# Position-by-position changes to a minibinder against a bacterial STAS domain

## Target, site and starting design

The target is a STAS domain-containing protein from Bacteria; the sequence used here may be one domain of it. STAS domains are best known from bacterial anti-sigma factor antagonists and from sulfate transporters.

Target sequence: MITAKFENMGTYGIISVEGEVNILNNNEFKSIFNEAFNAGQYKIVVNFSKTTYIDSSAISVIISARNTIVSKNGVITFCNLPVTIEKVFGIIGFKGVVNFFKTIEEAVAFIESK

The starting design is a 65-residue minibinder that meets the target with two helices.

Starting binder sequence: SNVSPDQKLQALLPVDLKLEDETKAKIQAIKNAGGSQGEIMKVVKDHAEEGARKAIDLFAELDAL

Backbone model:
Amino acid sequence: MITAKFENMGTYGIISVEGEVNILNNNEFKSIFNEAFNAGQYKIVVNFSKTTYIDSSAISVIISARNTIVSKNGVITFCNLPVTIEKVFGIIGFKGVVNFFKTIEEAVAFIESK
Amino acid sequence: SNVSPDQKLQALLPVDLKLEDETKAKIQAIKNAGGSQGEIMKVVKDHAEEGARKAIDLFAELDAL
Repeated sequence: MITAKFENMGTYGIISVEGEVNILNNNEFKSIFNEAFNAGQYKIVVNFSKTTYIDSSAISVIISARNTIVSKNGVITFCNLPVTIEKVFGIIGFKGVVNFFKTIEEAVAFIESK
Repeated sequence: SNVSPDQKLQALLPVDLKLEDETKAKIQAIKNAGGSQGEIMKVVKDHAEEGARKAIDLFAELDAL
């Protein structure tokens, strides 16, 4: 079960994800990024503090969203990664491509400096 | 020679999307046949494991170039 929410903070947006993202709900995850894009927001912090698990279907959504964000000269960053998600991001090489932060405050500070 | 992290992610995307299409078709076939929620959840779990395996294999292949 996924719950995802977009909040537009003006100079950046926050996408919060709760629960598991898998093949059954990856379209709901994708729609939250599209909501941000429809609002014209391409500086995005993804908060994983309540996320329990993600798989390749979540990864494809994130890669596609990142491609859109980069094409608009935006920035995507992540915060509050549980150890399980941090390991997944390590396996797929995200650590070499995007920035991660322990806290949302650090992620916001980074994205606002961009 | 060396494949950048970004190039690896771009190579992974079509692999993940193809696997996603295959898995969603399998789930729909189970639903159409009146299959159980247990059968669907096994497919969901298998998809997650296969996706991880494909990413590891792809990156090992790209690193070997």

All structures and outcomes here are computed, not measured, so real binding may differ.

The site on the target mixes greasy and polar surface. Its hydrophobic part includes I23, L24, I63, I92, F94 and V97. Around these lie polar residues, among them N26, N27, S56, S60 and N67, with R66 supplying a positive charge and D55 a negative one.

In the starting model, the binder's helix 1 covers most of this surface. Its L9, L12 and L13 sit on the hydrophobic residues, D6 pairs with target R66, and E20 and K24 reach the asparagines. Helix 2 adds V44, H47, A48 and F59. Each step below changes one or two binder residues in the template, the best design so far.

## 1. A to K at position 55

Binder A55 lies on helix 2, where its small side chain makes only light contact with target I92. The swap puts a long, positively charged side chain there. It is predicted to be severely damaging, and the template stays as it is. K55 now rests against target S56 and I59, while binder L9 loses I63, E20 loses its hydrogen bond to S60, and H47 loses its bond to S56. A likely reason is that a long, charged chain does not suit this close, partly greasy spot.

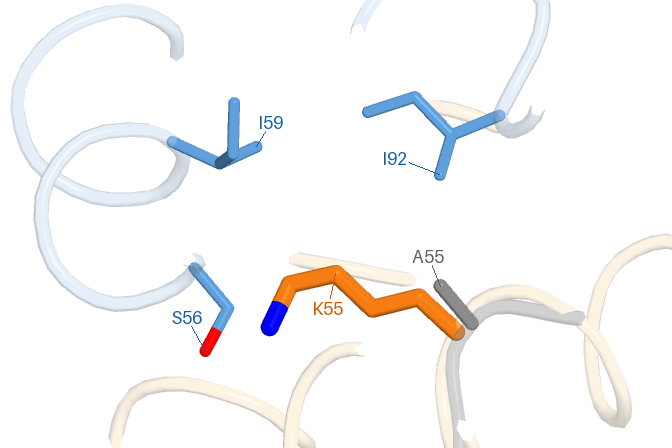
A to K at position 55, with the old side chain in gray, the new one in orange and target residues S56, I59 and I92 in blue. Here and below, any dashes link polar atoms that lie close in one sampled model; only those that persist from model to model count as bonds in the text.

## 2. A to V at position 55

The same alanine, with its slight contact to target I92, is now exchanged for valine, which is larger but still uncharged and hydrophobic. The swap is predicted to be tolerated, with no real change in binding, and the template keeps its alanine. V55 lightly touches target I91 as well as I92. The small gain in contact seems too slight to matter, though a modest greasy side chain evidently fits here in the model.

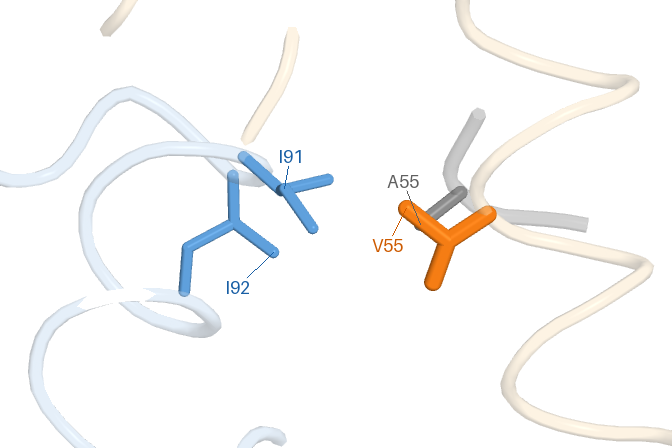
A to V at position 55, shown with target residues I91 and I92.

## 3. L to V at position 13

Binder L13, on helix 1, sits against target S60 and I63. Valine keeps the hydrophobic character but is shorter. This swap is predicted to bind far more weakly, so leucine remains. V13 still reaches I63 but no longer covers S60. Nearby, binder D16 gains a hydrogen bond to S60, while E20 loses its own bond to S60 and K24 loses one to N26. The shorter side chain probably fills the space less well.

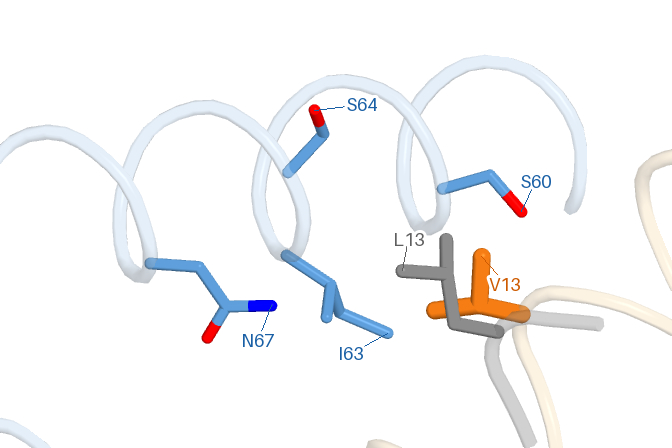
L to V at position 13, shown with target residues S60, I63, S64 and N67.

## 4. F to M at position 59

Binder F59, toward the end of helix 2, lies against target I92. Methionine is also hydrophobic, but is flexible and has no aromatic ring. The swap is predicted to be advantageous, and M59 is carried forward into the template. The listed contact is the same as before, I92, so the contacts alone do not explain the gain. A flexible chain may simply settle more easily on this greasy surface.

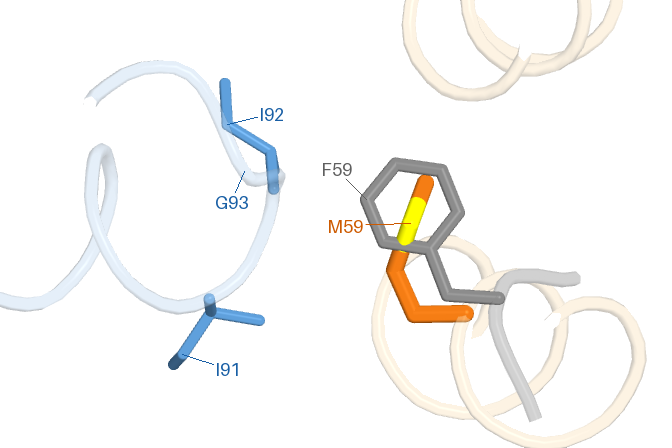
F to M at position 59, shown with target residues I91, I92 and G93.

## 5. E to N at position 20

Binder E20 is a busy residue in the middle of helix 1: it rests on target I23 and hydrogen-bonds to N26 and S60. Asparagine is polar too, but shorter and uncharged. The swap is predicted to be severely damaging, and glutamate stays. The model no longer places the binder with confidence, so N20 has no reliable contacts to describe. The shorter side chain may be unable to do all that glutamate does here.

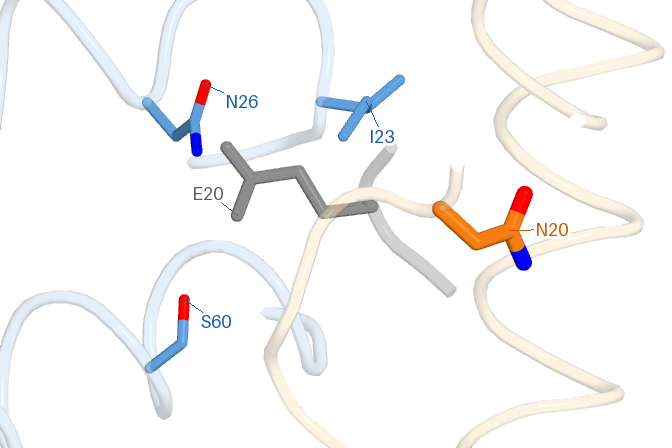
E to N at position 20, with the variant laid onto the earlier design's pose and target residues I23, N26 and S60 shown.

## 6. V to L at position 44 and A to L at position 55

Two helix 2 residues change together. Binder V44 sits against target N22, I23 and L24, and A55 lightly touches I92. Both swaps add hydrophobic bulk. The pair is predicted to bind far more weakly, and neither change is kept. The predicted placement of the complex becomes unreliable, leaving no trustworthy new contacts. Too much bulk is a possible cause, but this step cannot say which leucine is responsible, or whether both are.

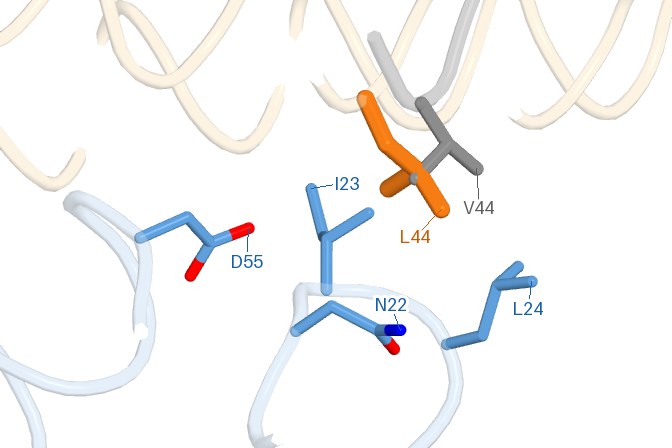
V to L at position 44, shown with target residues N22, I23, L24 and D55.

## 7. L to N at position 17 and A to R at position 48

Here one swap falls on each helix. Binder L17 lightly touches target S60, and binder A48 rests on target Y53. The first swap trades a greasy side chain for a polar one; the second trades a small side chain for a long, positively charged one. Together they are predicted to be advantageous, and both enter the template.

N17 hydrogen-bonds to S60. R48 keeps its contact with Y53 and forms a salt bridge with the target's own E20. Binder H47 also gains packing and a hydrogen bond at D55, while the binder's E20 gives up its bond to S60 and V44 loses N22. Polar and charged partners plausibly suit these spots, but the two swaps are not separated, so neither can claim the gain.

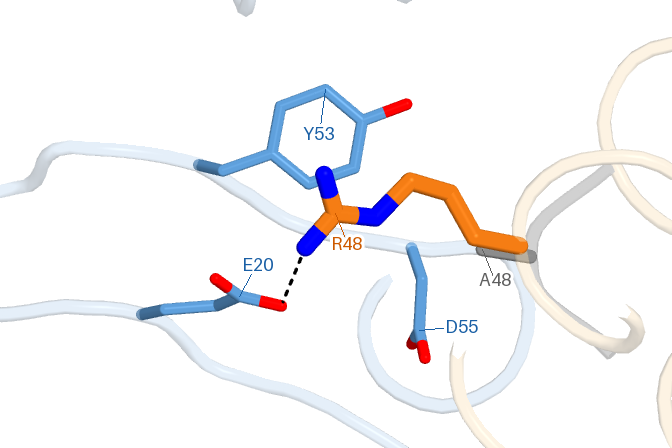
A to R at position 48, shown with target residues E20, Y53 and D55.

## 8. K to E at position 24 and V to P at position 44

Binder K24 rests on target I23 and hydrogen-bonds to N26; binder V44 sits on I23 and L24. One swap reverses a charge on helix 1, and the other puts proline into helix 2. The pair is predicted to be severely damaging, and the template is unchanged.

E24 only grazes I23 and loses N26, whereas P44 still covers I23 and L24 and adds N22. Elsewhere, binder N17 loses S60, E20 loses N26 and H47 loses its bond to D55, despite a few new contacts. Proline commonly disrupts helices, which may contribute, but the step does not divide the harm between the two swaps.

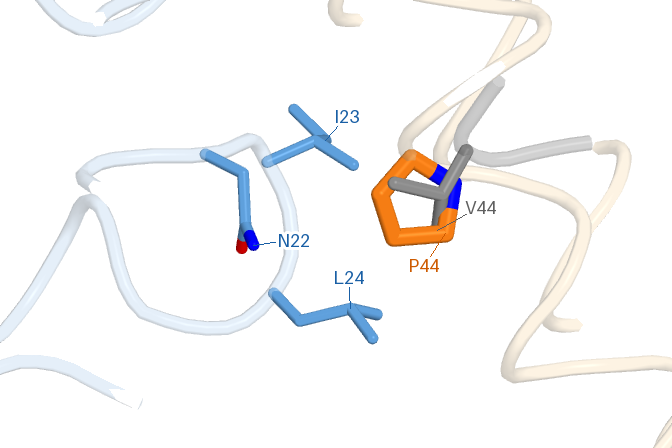
V to P at position 44, shown with target residues N22, I23 and L24.

## 9. H to N at position 47

Binder H47, on helix 2, lies against target I23 and D55 and hydrogen-bonds to D55 and S56. Asparagine can also form hydrogen bonds, but it is smaller and lacks the ring. The swap is predicted to bind far more weakly, and histidine is retained. N47 keeps the bond to D55 but loses I23 and S56, while binder V44 regains N22. The smaller side chain probably cannot cover the same ground.

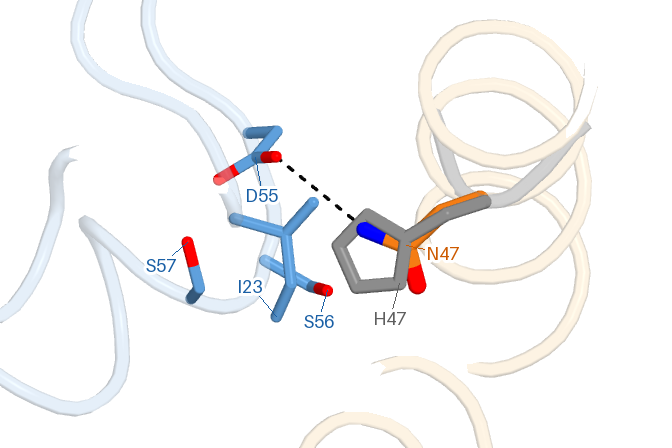
H to N at position 47, shown with target residues I23, D55, S56 and S57.

## 10. I to Q at position 27

Binder I27 is on helix 1 and makes light contact with target I23 and L24. Glutamine is of similar length but polar. Despite those modest starting contacts, the swap is predicted to be severely damaging, and isoleucine stays. The model gives no dependable placement for the variant, so no new contacts can be read from it. A polar side chain facing two hydrophobic target residues is a plausible problem.

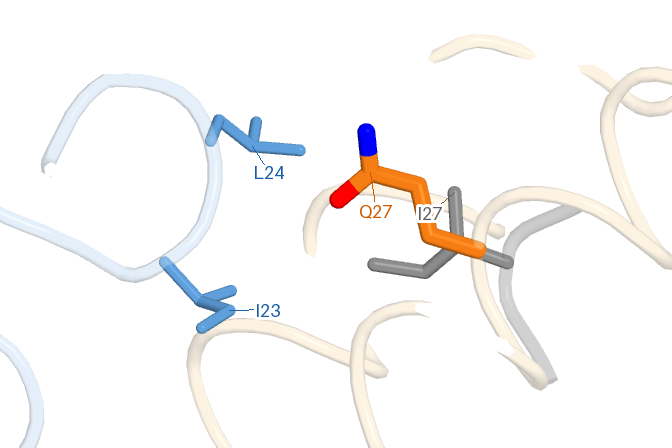
I to Q at position 27, shown with target residues I23 and L24.

## 11. K to L at position 24

Binder K24 is changed alone this time. In the template it rests on target I23 and hydrogen-bonds to N26, and leucine offers a greasy surface without the charge. The swap is predicted to bind more weakly, and lysine remains. L24 of the binder still covers I23 but loses N26. New contacts from binder E20 to S57 and from V44 to N22 do not make up for it. The likely cost is the lost polar contact.

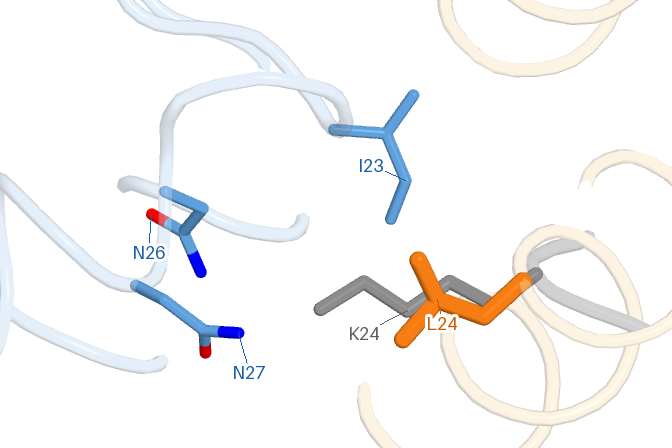
K to L at position 24, shown with target residues I23, N26 and N27.

## 12. E to L at position 20

Position 20 of the binder is tested again. Its glutamate rests on target I23 and hydrogen-bonds to N26; leucine is similar in size but hydrophobic. The swap is predicted to be damaging, though less so than asparagine was at this position, and glutamate stays. L20 holds I23 and adds S57, but cannot replace the side-chain hydrogen bond to N26. Both the polar group and the reach of glutamate therefore appear useful.

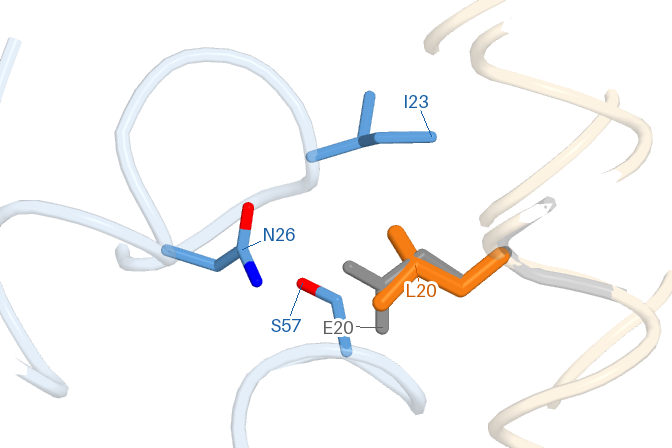
E to L at position 20, shown with target residues I23, N26 and S57.

## 13. D to F at position 16

Binder D16, on helix 1, sits against target S56. The swap replaces a small, negatively charged side chain with a large aromatic one. It is predicted to bind more tightly, and F16 is carried into the template. F16 keeps S56 and adds I59. Elsewhere, binder L12 gains I63 and K24 gains a hydrogen bond to N27. The added hydrophobic surface against I59 is the likely benefit.

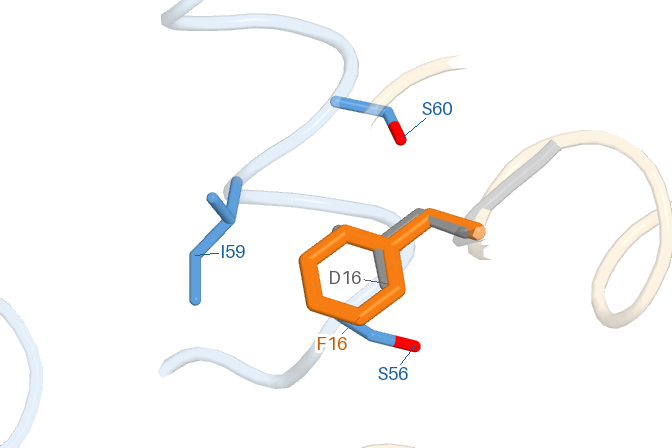
D to F at position 16, shown with target residues S56, I59 and S60.

## 14. L to I at position 19

Binder L19, also on helix 1, only lightly touches target S56. Isoleucine is equally hydrophobic and differs mainly in where it branches. The swap is predicted to be neutral, and leucine stays. I19 makes the same slight contact, while binder H47 loses its packing on D55. With so little contact before or after, the near-equal result is unsurprising.

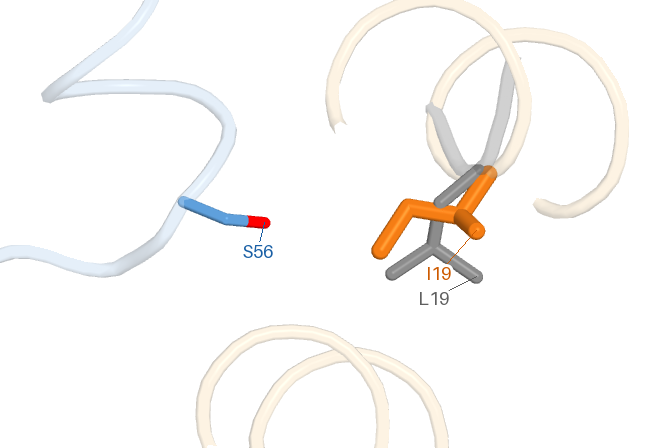
L to I at position 19, shown with target residue S56.

## 15. D to A at position 6 and M to Y at position 59

Binder D6, near the start of helix 1, forms a salt bridge with target R66. Binder M59, on helix 2, sits on I91 and I92. Alanine removes the charge at position 6, and tyrosine brings a polar-tipped ring to position 59. Together the swaps are predicted to be damaging, and neither is kept.

A6 only brushes V97. Y59 still covers I92 and hydrogen-bonds to its backbone, but loses I91. Binder L12 also loses I63, and K24 loses N27. Losing the charge pair with R66 is one plausible cost, though the step cannot separate it from the change at 59.

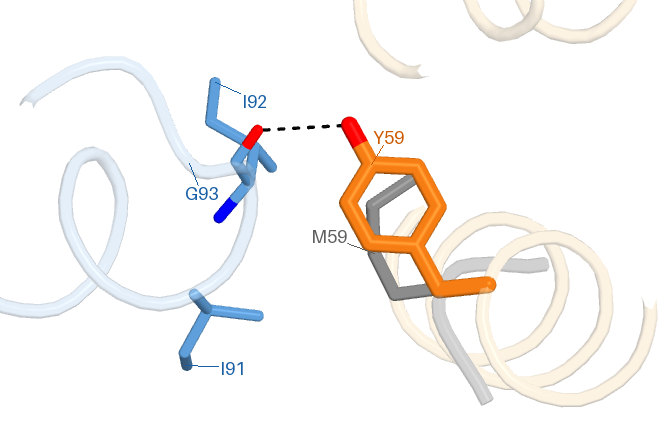
M to Y at position 59, shown with target residues I91, I92 and G93.

## 16. P to E at position 5

Binder P5, near the start of helix 1, rests on target G96. Glutamate is longer and negatively charged. The swap is predicted to be tolerated, with binding about level, and proline stays in the template. E5 lightly touches G93, G96 and V97, while binder I27 loses its packing on I23. This edge of the interface seems to place few demands on the side chain.

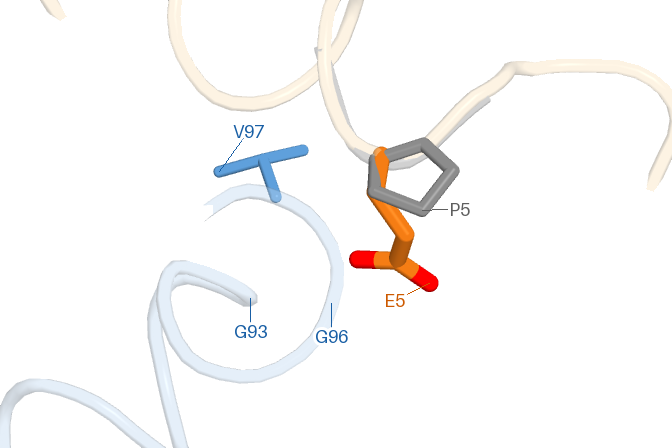
P to E at position 5, shown with target residues G93, G96 and V97.

## 17. N to K at position 32

Binder N32 lies at the far end of helix 1 and has no lasting contact with the target. Lysine adds length and a positive charge. The swap is predicted to make little difference, and asparagine stays. K32 finds no steady partner either, though binder K24 loses its hydrogen bond to N27. A position away from the interface would be expected to matter little.

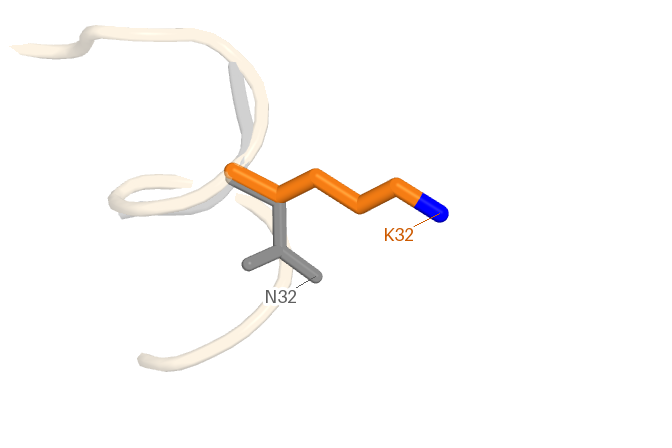
N to K at position 32, where no target residue is close enough to be drawn.

## 18. P to Q at position 5

Position 5 of the binder returns, with proline again resting on target G96. Glutamine is polar like glutamate but carries no charge. The swap is predicted to be neutral, and the template is unchanged. Q5 lightly touches G93 and V97, and binder L9 loses its packing on V97. Since charged and uncharged replacements both hold level, charge appears unimportant here.

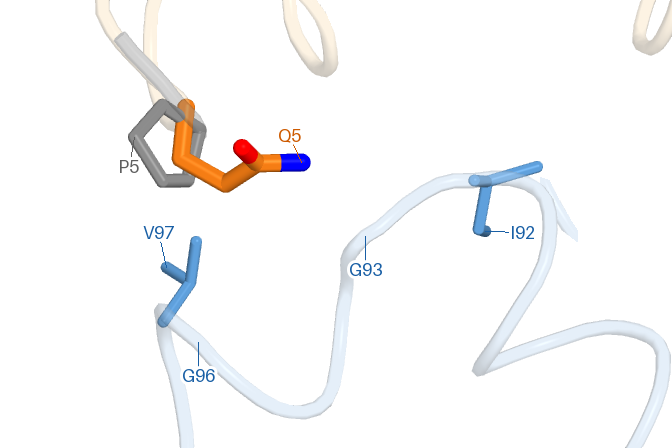
P to Q at position 5, shown with target residues I92, G93, G96 and V97.

## 19. Q to N at position 10

Binder Q10, on helix 1, hydrogen-bonds to target N67. Asparagine carries the same kind of polar group on a shorter side chain. The swap is predicted to be tolerated, with no clear gain or loss, so glutamine stays. N10 keeps the bond to N67, which fits the level result.

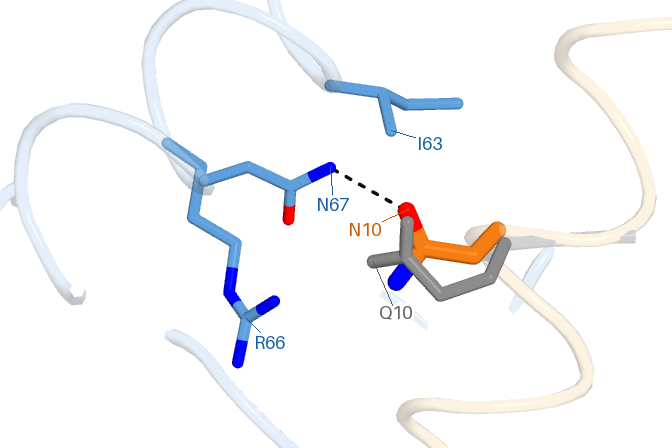
Q to N at position 10, shown with target residues I63, R66 and N67.

## The final design

The best design is the template set at step 13. It carries four swaps from the start: D to F at 16, L to N at 17, A to R at 48 and F to M at 59. It is predicted to bind far more tightly than the starting design, and its modelled interface is confident.

Final binder sequence: SNVSPDQKLQALLPVFNKLEDETKAKIQAIKNAGGSQGEIMKVVKDHREEGARKAIDLMAELDAL

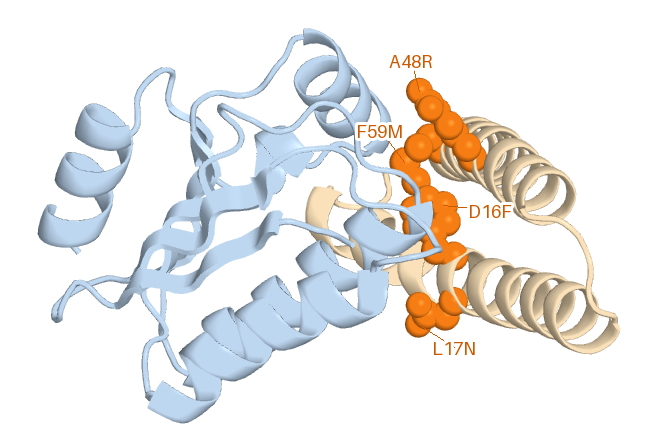
The whole final complex, with the target in pale blue, the binder in pale orange and the side chains that differ from the start as orange spheres.

## What this target wants from a binder

The predictions favor a greasy stripe along helix 1. Binder L9, L12 and L13 cover target I63, I92, F94 and V97, and shortening L13 is costly. F16 extends this stripe to I59, and I27 should stay hydrophobic beside I23.

Among these greasy contacts, the predictions also favor well-placed polar side chains. At position 20, glutamate outperforms both asparagine and leucine, so both its length and its polar group seem to count. At position 24, lysine is better than leucine; glutamate fares badly there too, but only alongside a proline at 44. Position 10 needs a side chain that can bond to N67, and either glutamine or asparagine serves. Binder D6 pairs with R66 and is sensible to keep, although its removal was tested only together with another swap.

On helix 2, H47 is worth keeping for its combined contacts with I23, D55 and S56. Methionine is favored over phenylalanine at 59, while tyrosine there is in doubt because it came with the loss of D6. N17 and R48 are favored as a pair, with their separate shares unknown. V44 is the safe choice at its position, since leucine and proline appeared only in damaging pairs.

What to avoid is a long charged side chain at 55, where alanine or valine suffices, and a polar one at 27. Positions 5, 19 and 32 accept the changes tried, so they offer room for other design needs but little expected gain in affinity.